Client: The target is PKHD-type hydroxylase HNE_1625 from Hyphomonas neptunium: MIVIENILGQDVLTEVAAALRELRWEDGRNTAGATARRVKRNQQADLSSRTGSKVREVLLEAVKRHPVVEAYARPLKFAPPLISCSGEGDAYGLHIDNPVMGKGDARLRTDLSFTLFLSPPESYDGGELEIETVFKTESVKLPAGSMVIYPSTELHRVTPVTSGERFVFVGWIQSAIKDAAQRAILFDVTNLKAGLARRFPPGSPELLTLAKTESNLIRMWSDI

The starting minibinder is: MYIVRQIPGDDDDEMAFEITNRDGDDPIYVFATPAPDGWDVTIRPEPDDEENAVTFFLPRFRS

The two are predicted to dock like this:
Amino acid sequence: MIVIENILGQDVLTEVAAALRELRWEDGRNTAGATARRVKRNQQADLSSRTGSKVREVLLEAVKRHPVVEAYARPLKFAPPLISCSGEGDAYGLHIDNPVMGKGDARLRTDLSFTLFLSPPESYDGGELEIETVFKTESVKLPAGSMVIYPSTELHRVTPVTSGERFVFVGWIQSAIKDAAQRAILFDVTNLKAGLARRFPPGSPELLTLAKTESNLIRMWSDI
Amino acid sequence: MYIVRQIPGDDDDEMAFEITNRDGDDPIYVFATPAPDGWDVTIRPEPDDEENAVTFFLPRFRS
């Protein structure tokens, strides 16, 4: 998983906060599969309005244009994203997301999930995103304008919100690289190549071999 | 876990990042400029060291 800090600037956050006050809110269970529906207690924004469509476009474009999102996730398709609000007494129990979303040409495999935080962490209590990894549960509660990306293959939950309001922008990505371990290896190789640029000159055999390896892993593992 | 922190770019269309692992040792400095089918990416040893930078292309898979 990765954390991307400050993907949204303060001017955008101010605009988004204003838009959130105009949106209509619906029961969040309306967008959940049967298993998740039993453990989901929150609100979802109606994004069909002019304001909702515009805020979704602004937020999704910020994610899509980010080069580290590209390098980590290798996106082919984005599912229609959600804006969620969790207030006092809301929670989202332990679950796994649907492995497939959408219909027709919009149908995708959910390889990665992202959560872009829209509320300042000091403005609400609880509401940690907890992601079960192989060895431990990661607890994630980021500043407004910061995002986490993690494999959709992981069980996760949102801890109870005991005060304030947790606003998040949530989406799903189909990657060109289906396998989570292959994406992790490729991202490690990309970062290792970048790190060794501090120790080796441009055009060195070491950096050329890493560039060759990275490029050939992309050829071997991507499916476009 | 990697943490990506935005840093000042050289130009308005250039995005710049510090990438660290959880331990915060050995940061990577990345400078990315939009290109037609992806990004032109430059890796610098230090944020201000353009002379020893390594450049490559990051392709976008989305059409």
């Amino acid at each position: 998983m990765i954390v991307i800090e400050n993907i949204l600037g303060q001017d955008v956050l101010t605009e988004v906060a204003a838009a959130l006050r105009e949106l209509r809110w619906e029961d969040g269970r309306n967008t959940a599969g049967a298993t998740a529906r039993r453990v989901k207690r929150n609100q979802q924004a109606d994004l069909s309005s002019r304001t909702g469509s515009k805020v979704r476009e602004v937020l999704l474009e910020a994610v899509k244009r980010h080069p580290v999102v590209e390098a980590y996730a290798r996106p082919l398709k984005f599912a229609p994203p959600l804006i969620s609000c969790s207030g006092e007494g809301d929670a989202y129990g332990l679950h796994i997301d649907n492995p497939v979303m959408g219909k027709g040409d919009a149908r995708l495999r959910t390889d990665l999930s992202f959560t872009l935080f829209l509320s300042p962490p000091e403005s609400y209590d609880g509401g940690e995103l907890e992601i079960e990894t192989v060895f431990k549960t990661e607890s994630v509660k980021l500043p407004a304008g910061s995002m986490v990306i993690y494999p959709s293959t992981e069980l996760h939950r949102v801890t109870p919100v005991t005060s304030g309001e947790r606003f998040v922008f949530v989406g799903w990505i189909q990657s060109a690289i289906k396998d989570a371990a292959q994406r992790a290896i490729l991202f490690d190789v990309t970062n290792l190549k970048a790190g060794l640029a501090r120790r080796f000159p441009p055009g060195s055999p070491e950096l050329l071999t890493l560039a060759k390896t990275e490029s050939n892993l992309i050829r071997m593992w991507s499916d476009i | 876990m990697y943490i990506v922190r935005q840093i000042p770019g050289d130009d308005d269309d250039e995005m710049a990042f510090e990438i660290t692992n959880r331990d915060g040792d050995d940061p990577i400095y990345v400078f990315a400029t939009p290109a037609p089918d992806g990004w032109d990416v430059t890796i610098r040893p230090e944020p201000d060291d353009e002379e020893n930078a390594v450049t490559f292309f990051l392709p976008r898979f989305r059409s």

Consultant: Every structure and binding outcome here is predicted, not measured.

Client: How does W39→Y + F61→L in the binder change affinity?

Consultant: It raises predicted affinity, and both mutations stay. Y39 still rests against target P67 and E70, and now hydrogen-bonds to the target's R65 backbone. L61 keeps phenylalanine's contacts. The new bond may help, but neither mutation is tested alone.

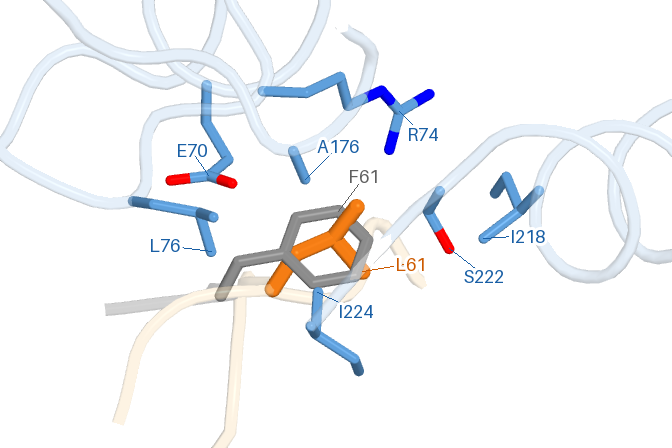
F61→L near target E70, R74, A176 and I218, with the old side chain gray, the new one orange and target residues blue. Here and below, any dashes link polar atoms that lie close in one sampled model; the text counts only contacts that most of the models share.

Client: Explain briefly how V54→K + F56→Y changes binding.

Consultant: It erodes predicted binding and is dropped. K54 hydrogen-bonds to the target's A197 backbone, but Y56 leaves target K193 for A197, and binder D26 loses its salt bridge to target R198. The losses may outweigh the gains.

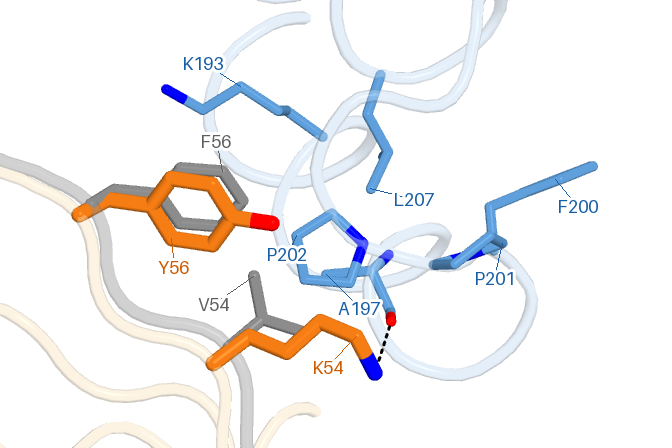
V54→K + F56→Y near target K193, A197 and P202.

Client: Does G24→D + Y39→W gain or sacrifice binding strength?

Consultant: A little predicted strength is sacrificed, so neither is kept. D24, like glycine, makes no lasting target contact. W39 gives up the hydrogen bond to target R65, a plausible small cost.

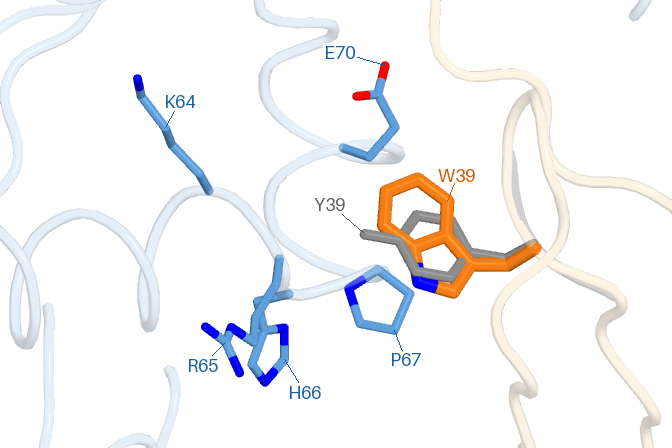
Y39→W near target R65, P67 and E70.

Client: Is A32→I + V54→W favorable or unfavorable?

Consultant: Strongly unfavorable in the prediction, and it is discarded. A32 sits against target P67, and V54 near target A197 and P202. Larger side chains might crowd either spot, but the mutant cannot be placed reliably, so no contacts explain the result.

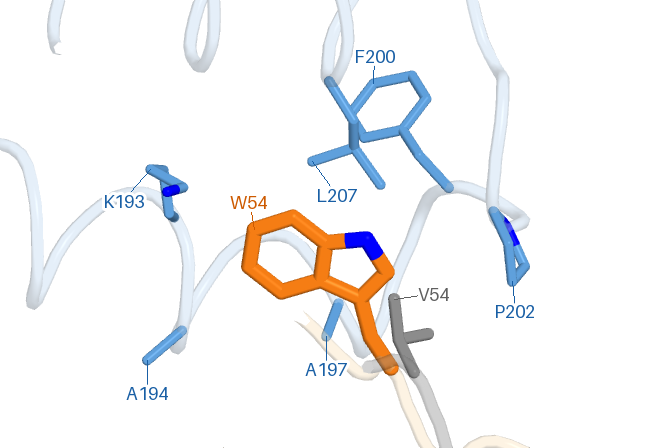
V54→W near target K193, A197 and P202.

Client: How does V4→I change affinity?

Consultant: It raises predicted affinity and joins the best design so far. Binder position 4 lies in the first strand, paired through backbone hydrogen bonds with target V3 and E5. Isoleucine touches target I2, I4 and V68 just as valine does, and its extra carbon probably fills that hydrophobic patch better.

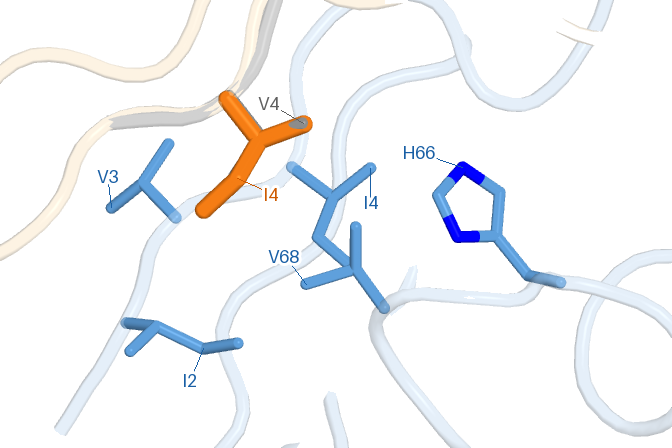
Binder V4→I near target I2, I4 and V68.

Client: Explain what V30→W does to binding.

Consultant: It boosts predicted binding and is kept. Valine, in the binder's third strand, has no steady partner. Tryptophan reaches target A71, F187 and T190 and hydrogen-bonds to N191. Its large ring likely fills a gap against the target's helices while offering an NH to a polar neighbor.

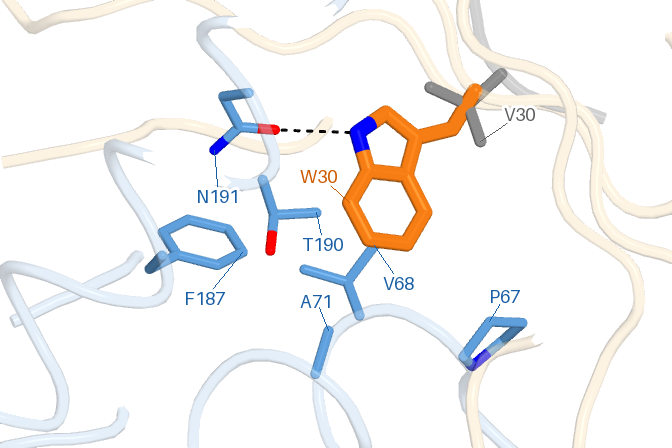
V30→W near target A71, F187, T190 and N191.

Client: Does R5→N gain or sacrifice strength?

Consultant: Neither: predicted strength is about preserved, and R5 stays. Arginine's salt bridge with target E5 gives way to simple contact there and a hydrogen bond to target N6, apparently an even trade.

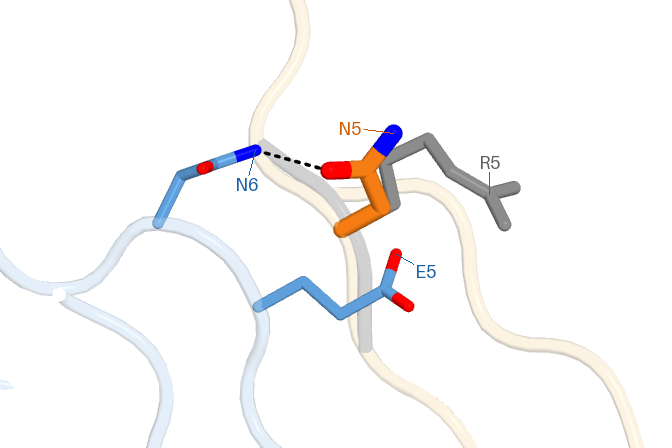
R5→N near target E5 and N6.

Client: Is Y39→W + L61→F favorable or unfavorable?

Consultant: It is predicted to be neutral, so the best design so far stands. W39 loses the bond to target R65 and contact with E70, while F61 adds target I224. This undoes the first round at no clear cost, suggesting that the earlier benefit depends on the surrounding design.

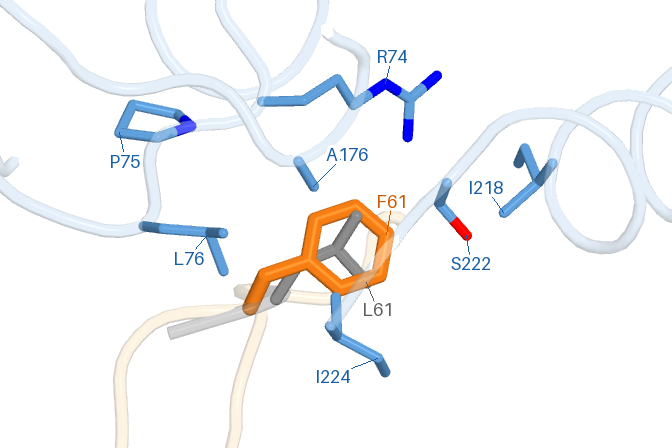
L61→F near target R74, A176 and I224.

Client: How does Y2→W + P59→K change affinity?

Consultant: It lowers predicted affinity sharply and is dropped. W2 keeps tyrosine's contacts with target I2, V3, F187 and D188 and adds N191, while position 59 only grazes the target either way. Binder E46 loses a salt bridge to target R198, but the contacts hardly explain so large a fall.

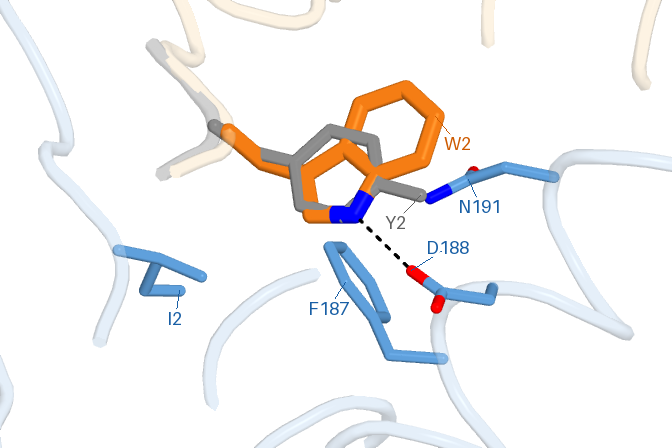
Y2→W near target I2, F187, D188 and N191.

Client: Explain how the binder's I4→R changes binding.

Consultant: It severely erodes predicted binding, so isoleucine stays. Arginine preserves the strand pairing and adds hydrogen bonds to target E5 and H66, but loses target I2 and V68. Those bonds probably cannot repay the cost of putting a charge in a hydrophobic patch.

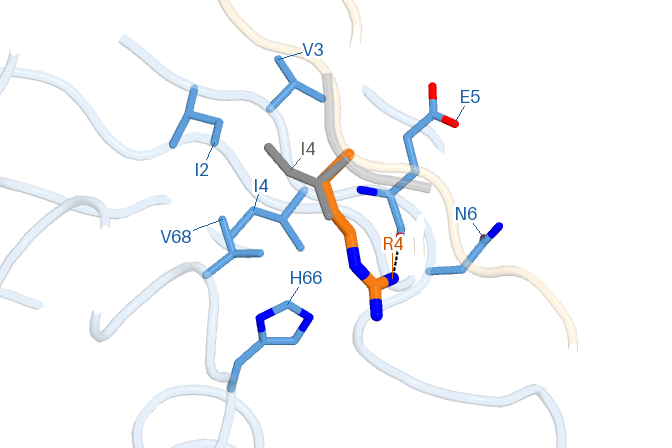
Binder I4→R near target I2, E5, H66 and V68.

Client: Does W30→V + Y39→W gain or sacrifice strength?

Consultant: Predicted strength is sacrificed, and neither is kept. V30 loses all of tryptophan's contacts, while W39 retains the bond to target R65 this time. Since V30→W helps on its own, its reversal is the likelier cause.

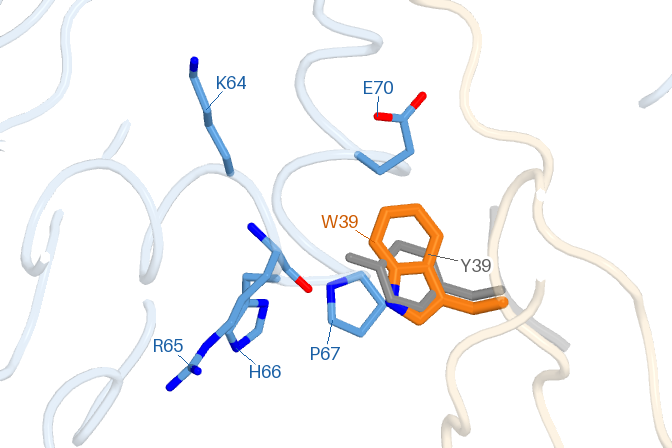
Y39→W beside target R65, P67 and E70.

Client: Is Y2→K + I3→W + L58→I + L61→W favorable or unfavorable?

Consultant: Roughly neutral in the prediction, and it is not adopted. K2 loses target I2 and the bond to D188, and I58 loses target P67. W3 adds target V3 and L142, and W61 adds target I218, S222 and I224. Gains and losses may cancel.

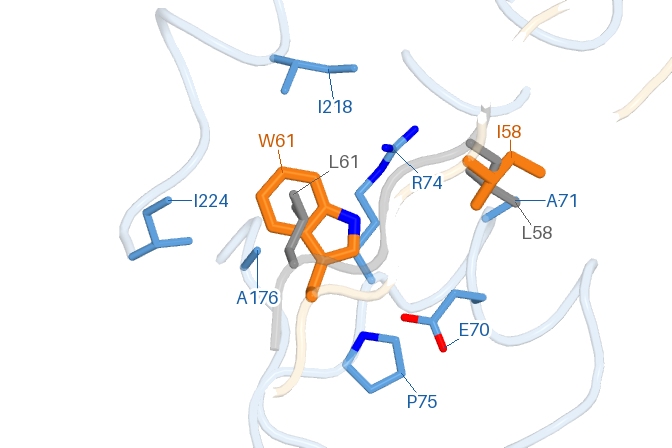
L61→W + L58→I near target E70, A71, R74 and I218.

Client: How does I3→T change affinity?

Consultant: It raises predicted affinity slightly and is carried forward. Threonine keeps the contact with target E5 and adds V3. It suits a strand as isoleucine does, and its polarity may sit better beside glutamate.

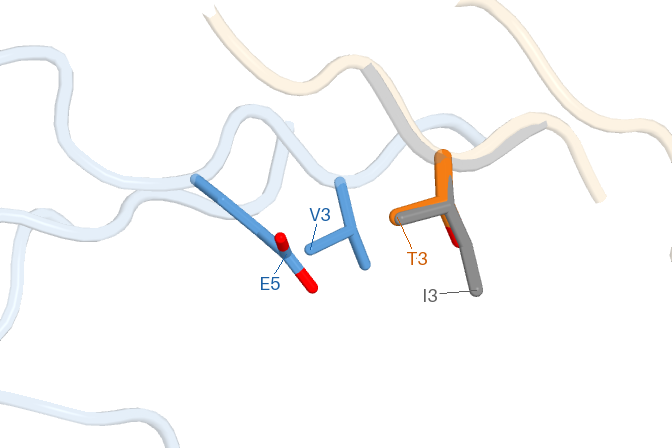
I3→T near target V3 and E5.

Client: Explain what I19→V + R62→H does to binding.

Consultant: It boosts predicted binding slightly, and both stay. Position 19 only brushes the target before and after. In the binder's tail, H62 retains target P75, L76 and F78, and swaps a hydrogen bond to the target's K64 backbone for one to E70. Removing a positive charge beside K64 may help, though this round cannot separate the mutations.

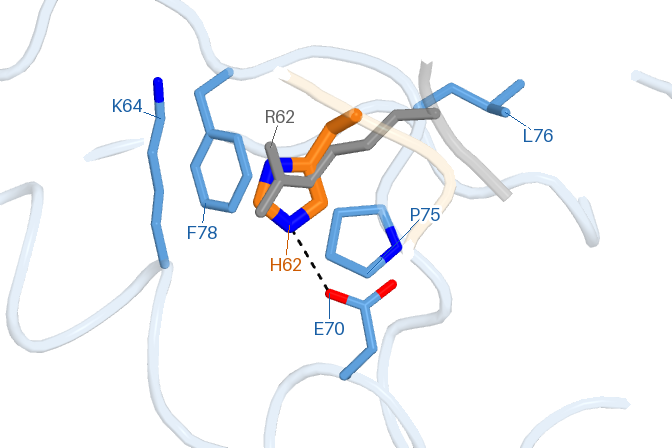
R62→H near target K64, E70, P75 and F78.

Client: Does N21→K + G24→D + I28→V + I43→L gain or sacrifice strength?

Consultant: Predicted strength improves slightly, and all four are kept. K21 forms a salt bridge with target D188 where asparagine has no steady partner. L43 adds target K193 to T190 and A194, V28 keeps target N191 and A194, and D24 remains without a stable contact. No single mutation can take the credit.

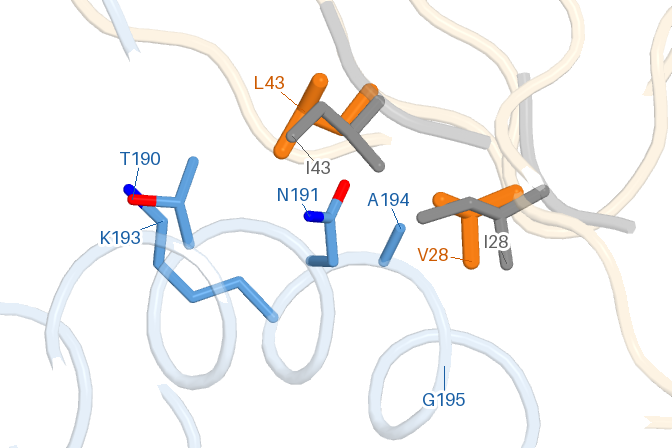
I43→L + I28→V near target T190, N191, K193 and A194.

Client: Which design is best overall?

Consultant: The one from that round, with a confidently modelled interface and predicted binding far better than the start: MYTIRQIPGDDDDEMAFEVTKRDDDDPVYWFATPAPDGYDVTLRPEPDDEENAVTFFLPRLHS

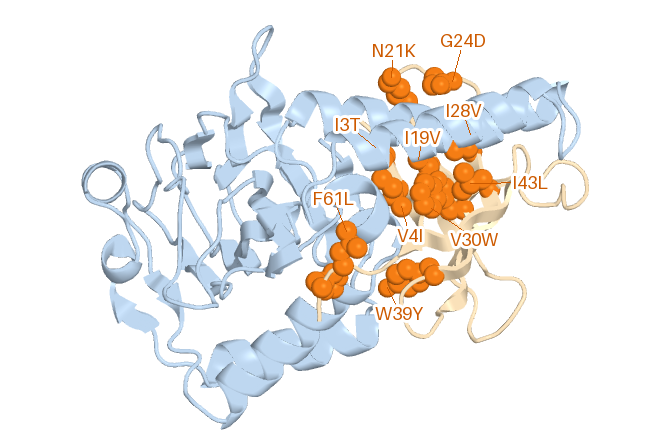
The final complex, target pale blue and binder pale orange, with side chains that differ from the start as orange spheres.

Client: What does this target want from a binder?

Consultant: The predictions favor a binder strand paired with target V3 and E5, backed by hydrophobic contact with the target's helices. The clearest preferences are isoleucine at binder position 4, against target I2, I4 and V68, and tryptophan at 30, reaching target A71, F187 and N191. Binder aromatics Y2, F17 and F56 also line the interface.

Threonine at 3 is mildly favored. Tyrosine at 39, leucine at 43 and 61, histidine at 62 and lysine at 21 have support only in combinations.

The predictions argue against arginine at 4 and against shrinking 30 to valine. They also disfavor added bulk at 32 and 54 together, V54→K + F56→Y, and Y2→W + P59→K, without showing which member of each pair is responsible.